We start with a nanobody modelled against a Gcp-like domain-containing protein from the Patescibacteria group.

Here is the target: MGNIILNIDASETKKVKVIISENKKVLVVKQSQDSKAESTLSLIKEALNQINIKIEDIDKIYVNQGPGSFTGLRIGLSIANTVSFLLLKKVNDEELGSIVEPIYQM

And here is the starting binder: QVQLVESGGGLVQAGGSLRLSCAASRRTGSIDAMAWFRQAPGKEREFVAKISWSSGSTTYGDSVKGRFTISRDNAEYLVYLQMDSLKPEDTAVYYCAAADEDYDDNYGGLYIYWGQGTQVTVSS

The two are predicted to dock like this:
């Protein structure tokens, strides 16, 4: 069993994408035209179910910090930070307990 | 925290050339791929080109193959996109992005860090 990564990308307007990979290989991609928190959580659940793994099997989380949709970024980052807290897994390779924040346009 | 900054965008006539640059604020051992994506108004974000940091191997999107060249400067944490034979269809905001692995797929969702984008406009 390799390093399993959950990627969350809510940077595009009214679009969210969830990708689970192992090492260099993409295992599943799920997306929705609805960037609400419920939809994002549902995509994660669907992705895990499709490859028959549990959320506890995720080794780390990556999330798109932006630039992009302000509302979408906040939702994606909130979900990533919450999953990190519950599972004690790093987000974007930051120290545990750090909160990953959006990068605003300069 | 890694920050990507693009430069080199602008207005150019069809058939012309531009060179885009992307500088990373710091290098980490967790980044192994850097890429360019682009998005034209009303269209999906499109993969343009990728370079592996460790191996130097390159991949190109079909629409730019033969016209664009991605390269890197290992000493300076810089990635370049040389764009030749530009067409009006190349008009877009160009984004630099970085990922932890050189994935087999080129989904934008695999890229952790993104620049703010630089506008390229190709007039006919």
């Amino acid at each position: 069993m390799g390093n399993i990564i959950l990627n969350i990308d809510a940077s595009e307007t009214k679009k969210v994408k969830v990708i689970i990979s192992e090492n260099k290989k993409v295992l599943v991609v799920k997306q929705s035209q609805d960037s609400k928190a419920e939809s994002t959580l549902s995509l994660i659940k669907e992705a895990l179910n499709q490859i028959n793994i549990k959320i506890e099997d995720i080794d780390k989380i990556y999330v798109n910090q932006g630039p992009g949709s302000f509302t979408g970024l906040r939702i994606g980052l909130s979900i990533a930070n919450t999953v990190s807290f519950l599972l004690l897994k790093k987000v974007n390779d930051e120290e545990l307990g750090s909160i990953v924040e959006p990068i605003y346009q300069m | 925290q890694v920050q990507l900054v693009e430069s080199g965008g602008g207005l150019v006539q069809a058939g012309g050339s531009l060179r885009l640059s992307c500088a990373a604020s710091r290098r980490t051992g967790s980044i192994d791929a850097m890429a360019w994506f682009r998005q034209a108004p009303g269209k999906e974000r499109e993969f343009v080109a990728k370079i592996s940091w460790s191996s130097g191997s390159t991949t190109y999107g079909d629409s730019v193959k033969g016209r664009f060249t991605i390269s890197r400067d290992n000493a300076e944490y810089l990635v370049y996109l040389q764009m030749d034979s530009l067409k009006p269809e190349d008009t877009a905001v160009y984004y630099c992005a970085a990922a932890d692995e050189d994935y087999d797929d080129n989904y934008g969702g695999l890229y952790i860090y993104w620049g703010q984008g630089t506008q390229v406009t190709v007039s006919s």

Numbering runs sequentially along each chain, without an antibody scheme. Every structure and binding effect we discuss is computed, not measured.

The nanobody sits mainly on its CDR3 loop. Its E101 and Y103 lie against target K24, and D104 hydrogen-bonds to that lysine, backbone to backbone. Binder D105, Y107 and L110 cover a hydrophobic patch made of target I19, V26 and V29, while D100 and I112 meet target Y62. From the framework, E44 forms a salt bridge with target K15, and R45 pairs with target D9 and E12.

Each variant is built on, and compared with, the best design so far, which we call the reference.

## Variant 1: Y107P + I112V

Binder Y107 lies across target I19, V26 and V29, and I112 touches target Y62 and N92. With proline and valine in their places, predicted affinity is far lower. No reliable pose emerges. Proline may distort the loop while removing an aromatic contact, though we cannot separate the substitutions.

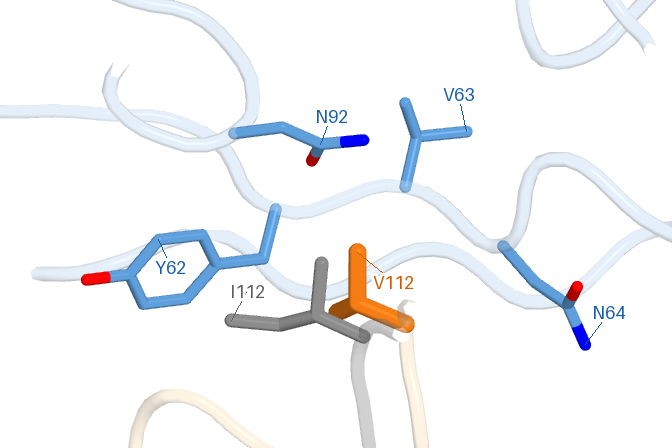
I112V beside target Y62 and N92, with the old side chain gray, the new one orange and target residues blue. Only one of the repeated predictions is pictured each time, with dashes for its possible hydrogen bonds; a bond that most other predictions lack is treated as absent in the text.

## Variant 2: L110Y + Y111E

Now take L110, which rests on target I19 and V26, and Y111, which only grazes target N64. This variant is predicted to bind much worse, and its placement is uncertain. The ring may fit poorly at 110, or Y111 may help support the loop.

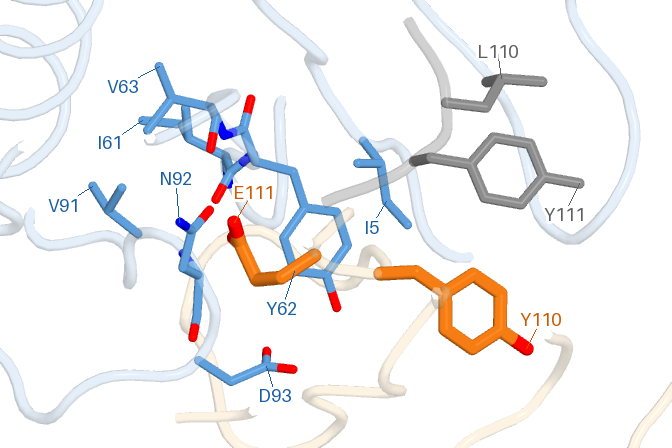
L110Y + Y111E laid onto the reference pose, near target I5, Y62 and N92.

## Variant 3: Y103S + D105L

Here serine replaces the ring against target K24, and leucine replaces the aspartate against target V26. The pair is predicted to be severely damaging. We have no dependable structure to inspect, but losing tyrosine's broad surface against the lysine is a plausible cost.

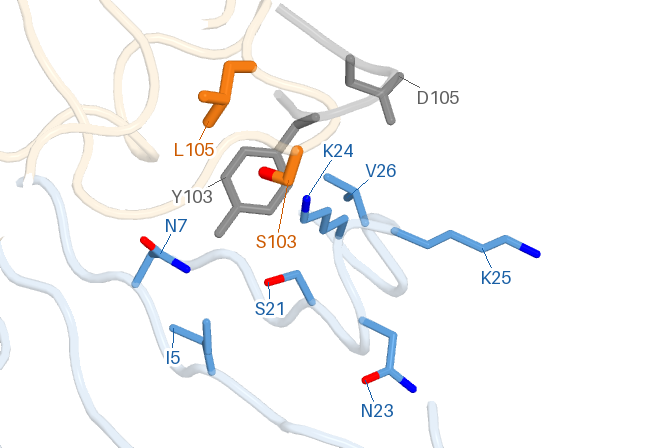
Y103S + D105L with target S21, K24 and V26.

## Variant 4: D104L + Y107K

D104 makes the backbone bond to target K24, and Y107 covers the hydrophobic patch. When we substitute both, predicted affinity is much lower, and the complex finds no convincing arrangement. One possibility is that the added positive charge suits this lysine-rich target surface badly.

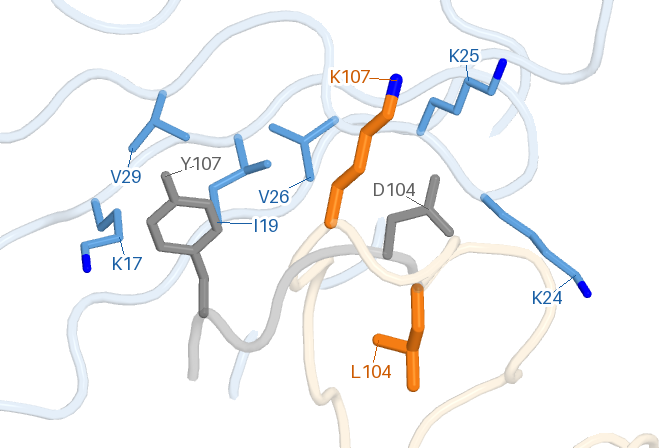
D104L + Y107K laid onto the reference pose, beside target K17, I19, K24 and V26.

## Variant 5: D100V + D105S

Next we replace two aspartates, D100 against target Y62 and D105 against target V26. The variant is predicted to bind better, and it becomes the reference.

V100 keeps the Y62 contact, while S105 only brushes V26. Elsewhere, binder D32 gains a salt bridge to target K24, Y103 reaches target S21 and D104 meets target K25, although S30 loses its hydrogen bond to target D93. Valine probably suits an aromatic neighbour better than a carboxylate does, but removing the charge beside V26 could also help.

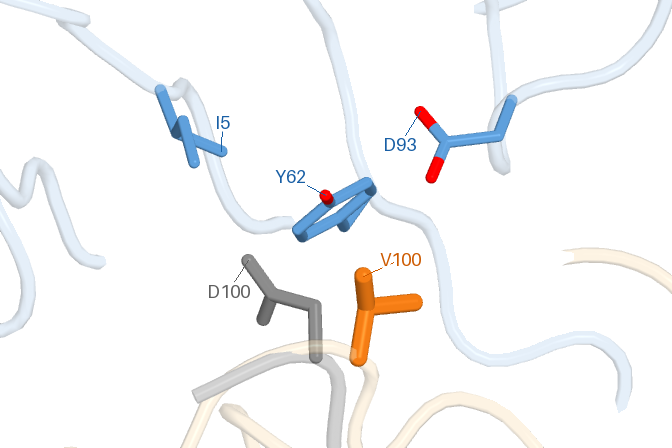
D100V with target I5, Y62 and D93.

## Variant 6: E101W + Y103T

In this reference, E101 touches target K24, and Y103 touches target S21, K24 and Y62. Putting tryptophan and threonine there is predicted to be very damaging.

W101 spreads over target I5, N23, K24 and Y62, hydrogen-bonding to the last. T103 keeps only K24, and binder D104 loses target K25. The new ring apparently cannot make up for what is given away.

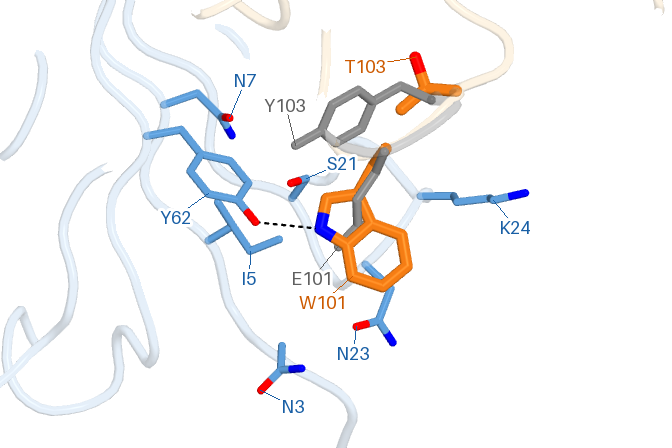
E101W + Y103T among target I5, S21, N23, K24 and Y62.

## Variant 7: Y107E + I112V

We return to Y107, on target I19, V26 and V29, and I112, now on target Y62, V63 and N92. With glutamate and valine, predicted affinity is higher, and we carry both into the new reference.

E107 stays against I19 and forms a salt bridge with target K17, while V112 retains just Y62. Binder Y103 gains target V26, D32 loses its salt bridge, and E44 comes near the like-charged target E12. The K17 pairing is the likeliest benefit, consistent with proline and lysine faring poorly at 107, although valine's share is unknown.

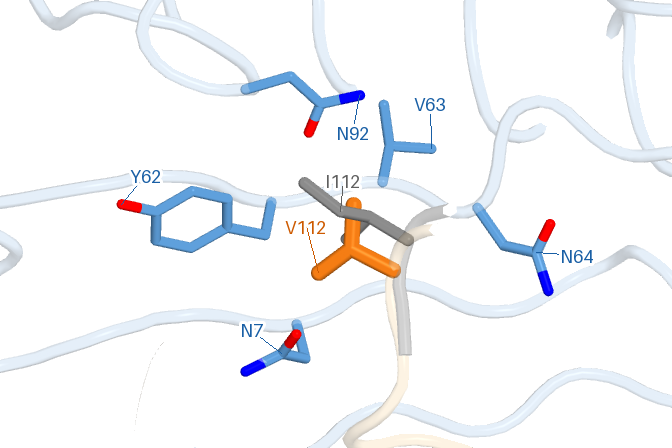
I112V near target Y62, V63 and N92.

## Variant 8: S30N + L110F

S30, in CDR1, again hydrogen-bonds to target D93 in the reference, and L110 sits on target I19 and V26. This variant is predicted to bind far worse.

N30 keeps the bond and adds one to target Y62. F110, however, moves to target N7, I8, D9, Y62 and V63, and binder R45 loses its salt bridge to D9. That suggests the ring is poorly accommodated in leucine's place.

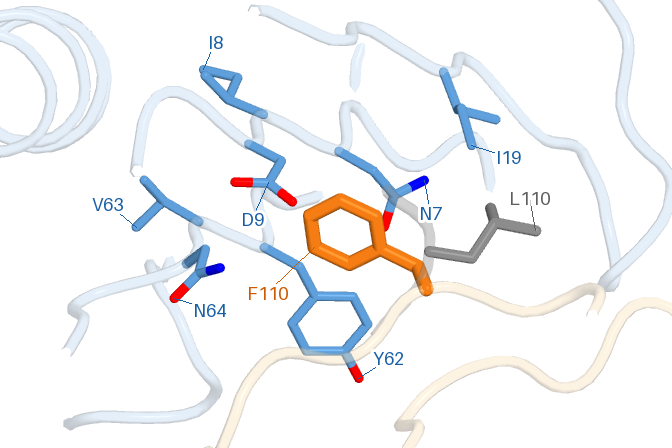
L110F with target N7, D9, I19 and Y62.

## Variant 9: D102Y + D104N

D102 scarcely reaches target K24, whereas D104 bonds to the backbones of target K24 and V26 and leans on K25. After these substitutions, predicted affinity is far lower.

Neither new residue holds a lasting contact, and the nanobody shifts. Binder R26 finds target E94, but R45 loses target D9. Aspartate's charge may help anchor position 104 in a way the similarly shaped asparagine cannot.

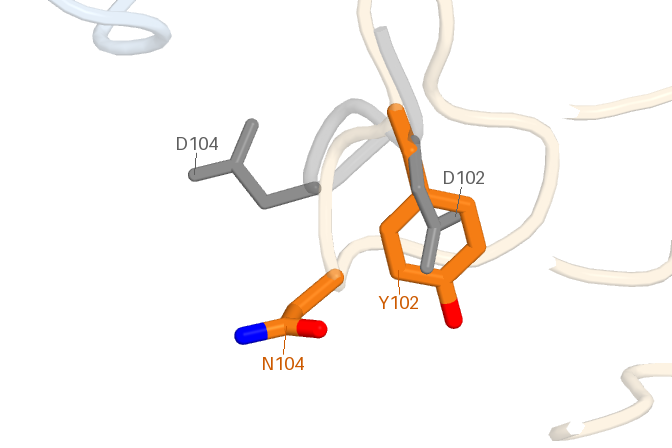
D102Y + D104N, with the old binder laid onto the new pose and no target residue close enough to draw.

## Variant 10: S54Y + Y111L

S54, in CDR2, has no consistent target contact, and Y111 only skims target N64. Changing them is predicted to be highly damaging, with no trustworthy pose. The contacts do not explain this, though variant 2 also hints at a structural role for Y111.

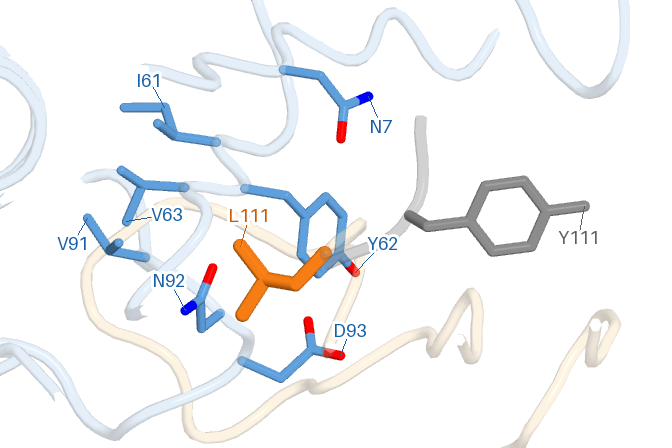
Y111L laid onto the reference pose, near target Y62, V63 and N92.

## Variant 11: L110Y + V112I

Tyrosine replaces the leucine on target I19 and V26, and isoleucine returns beside target Y62. The result is predicted to bind much worse.

Y110 keeps leucine's partners and adds target N7, while I112 regains target V63 and N92. Binder D32 and E101 form salt bridges with target K24, but Y103 loses V26. Perhaps the extra bulk disturbs how the loop sits.

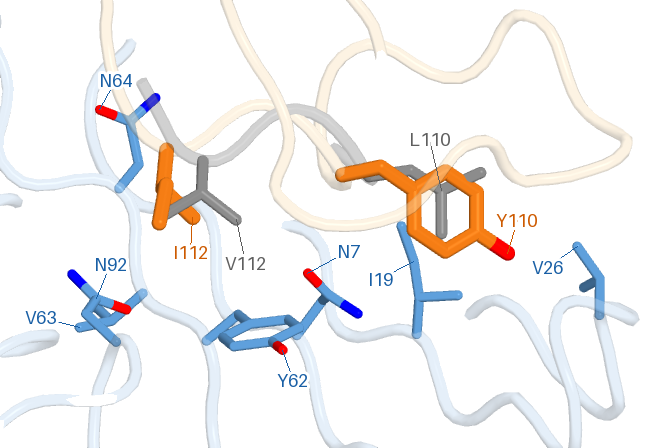
L110Y + V112I with target N7, I19, V26, Y62 and N92.

## Variant 12: V100I + Y103D

Binder V100 touches target Y62, and Y103 spans target S21, K24 and V26. For this pair, predicted affinity is much lower.

I100 adds target I5, but D103 makes no stable contact. The binder's Q1 and Q3 now meet the target's own V100 and I103, and R45 loses target D9. Loss of the ring is the likely problem, as in variants 3 and 6.

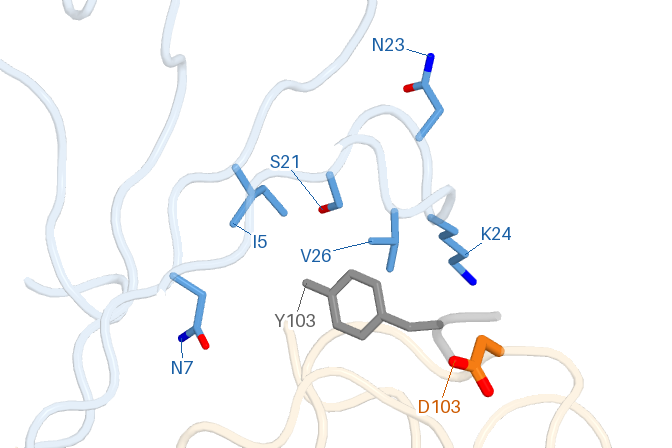
Y103D beside target S21, K24 and V26.

## Variant 13: G109W + L110I

G109 lies just within reach of target N7, D9 and I19, next to L110 on target I19 and V26. Tryptophan and isoleucine here are predicted to be strongly damaging.

W109 covers target N7, D9, K17, I19 and V26, while I110 disengages and binder Y103 loses V26. The tryptophan seems to crowd its neighbours off the patch.

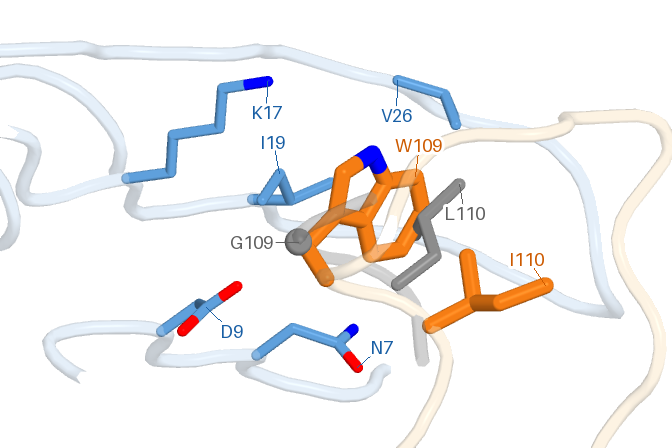
G109W + L110I among target N7, D9, K17, I19 and V26.

## Variant 14: V100I + E101Y

Now we enlarge V100, on target Y62, and E101, on target N23 and K24. This variant is predicted to bind worse. Both positions keep their partners, and Y101 adds target I5, so the contacts offer little explanation. Losing a negative charge near K24 may matter.

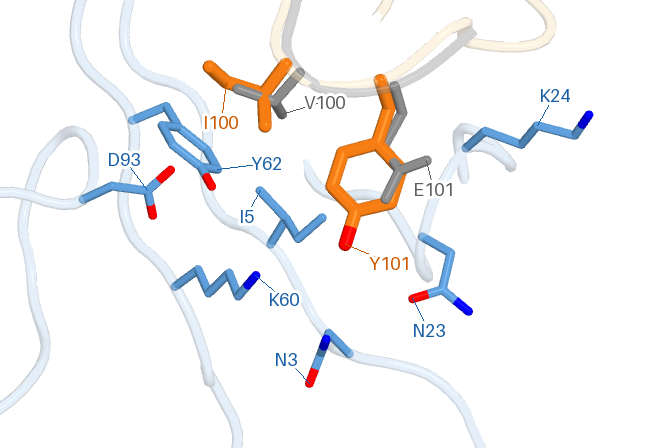
V100I + E101Y with target I5, N23, K24 and Y62.

## Variant 15: E101P + D104N

E101 lies against target N23 and K24, and D104 holds the adjoining target backbone. With proline and asparagine, predicted affinity is far lower, and no clear binding mode appears. Proline could restrict the loop, and D104N could weaken its anchor, as we suspect in variant 9.

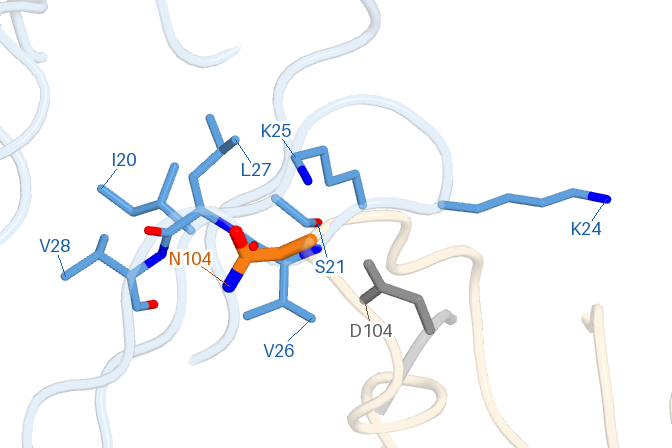
D104N laid onto the reference pose, beside target K24, K25 and V26.

## Variant 16: E101Q + L110M

Glutamine replaces the glutamate at target N23 and K24, and methionine replaces the leucine at target I19 and V26. Predicted affinity is lower.

Q101 stays against K24 and hydrogen-bonds to its backbone, while M110 keeps leucine's partners. The cost may lie in the missing charge or in methionine's greater flexibility.

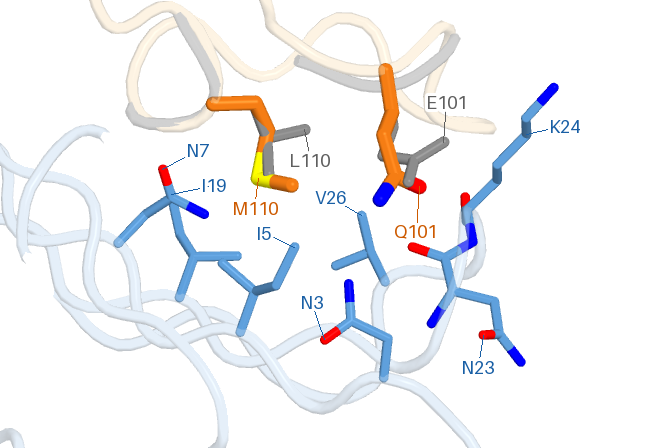
E101Q + L110M with target I19, N23, K24 and V26.

## Variant 17: D104L + L110I

D104 runs along target K24 to V26, and L110 rests on target I19 and V26. The substituted design is predicted to bind far worse.

L104 leaves that stretch for target N7. I110 keeps I19 but trades V26 for target N7, I8 and D9, and binder R45 loses its bridge to D9. The loop appears to have slipped from its anchor.

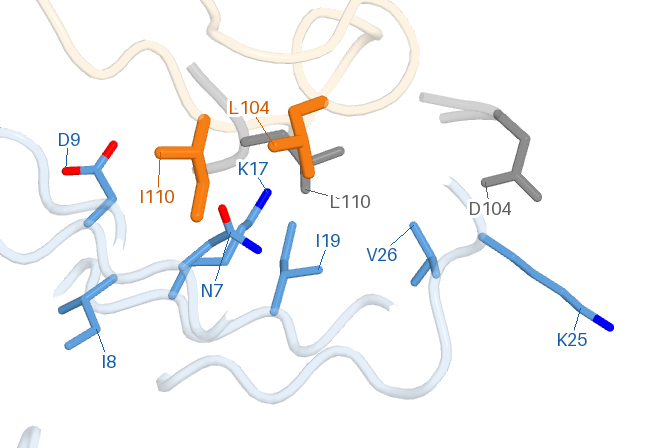
D104L + L110I near target N7, D9, I19 and V26.

## Variant 18: V112P + Y113V

V112 touches target Y62, and Y113 makes glancing contact with target Q65 and N92. This pair is predicted to be severely damaging.

P112 keeps Y62 and gains a backbone hydrogen bond with target Q65, while V113 has no persistent partner. These contacts do not account for the loss; the base of CDR3 may be strained.

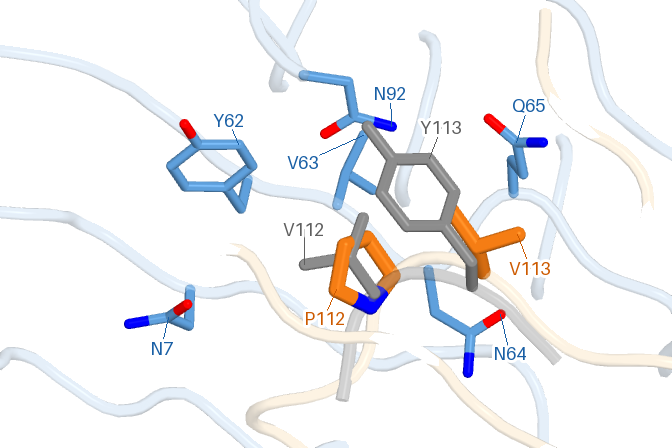
V112P + Y113V with target Y62, Q65 and N92.

## The resulting design

The best design overall is variant 7, carrying D100V + D105S + Y107E + I112V. It is predicted to bind far better than the start, with moderate confidence in the modelled interface.

Here is its sequence: QVQLVESGGGLVQAGGSLRLSCAASRRTGSIDAMAWFRQAPGKEREFVAKISWSSGSTTYGDSVKGRFTISRDNAEYLVYLQMDSLKPEDTAVYYCAAAVEDYDSNEGGLYVYWGQGTQVTVSS

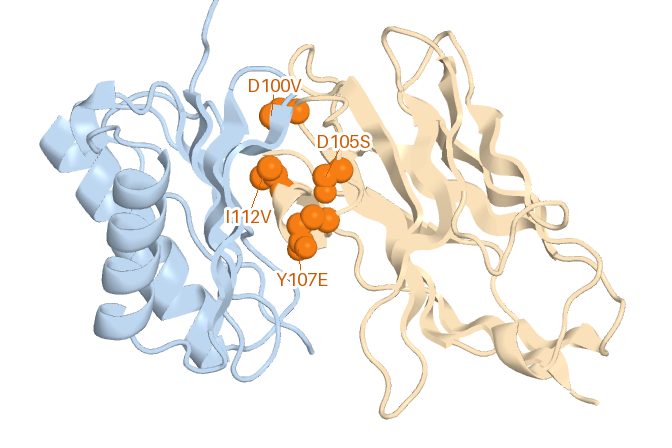
The whole final complex, target pale blue and binder pale orange, with side chains that differ from the start as orange spheres.

So what does this target want? Because the substitutions come in pairs, our answer for any single position is an inference. The predictions favor a CDR3 that follows target K24 to V26, with aspartate at 104 bonding to the backbone and tyrosine at 103 lying alongside. They favor compact hydrophobic side chains on either side: leucine at 110 against target I19 and V26, and valines at 100 and 112 against target Y62.

They also favor well-placed charge, with glutamate at 107 for target K17, glutamate at 101 near target K24, and a small neutral serine at 105 beside V26. In the framework, E44 pairs with target K15, and R45 with target D9 and E12.

The predictions disfavor prolines in CDR3, aromatic bulk at 109 or 110, lysine at 107, and replacing Y103 or D104. They also counsel care with Y111 and Y113, which hardly meet the target. On this surface, extra contacts often come with lower predicted affinity, so the favored course is to keep the loop seated and match the chemistry of the residues it already reaches.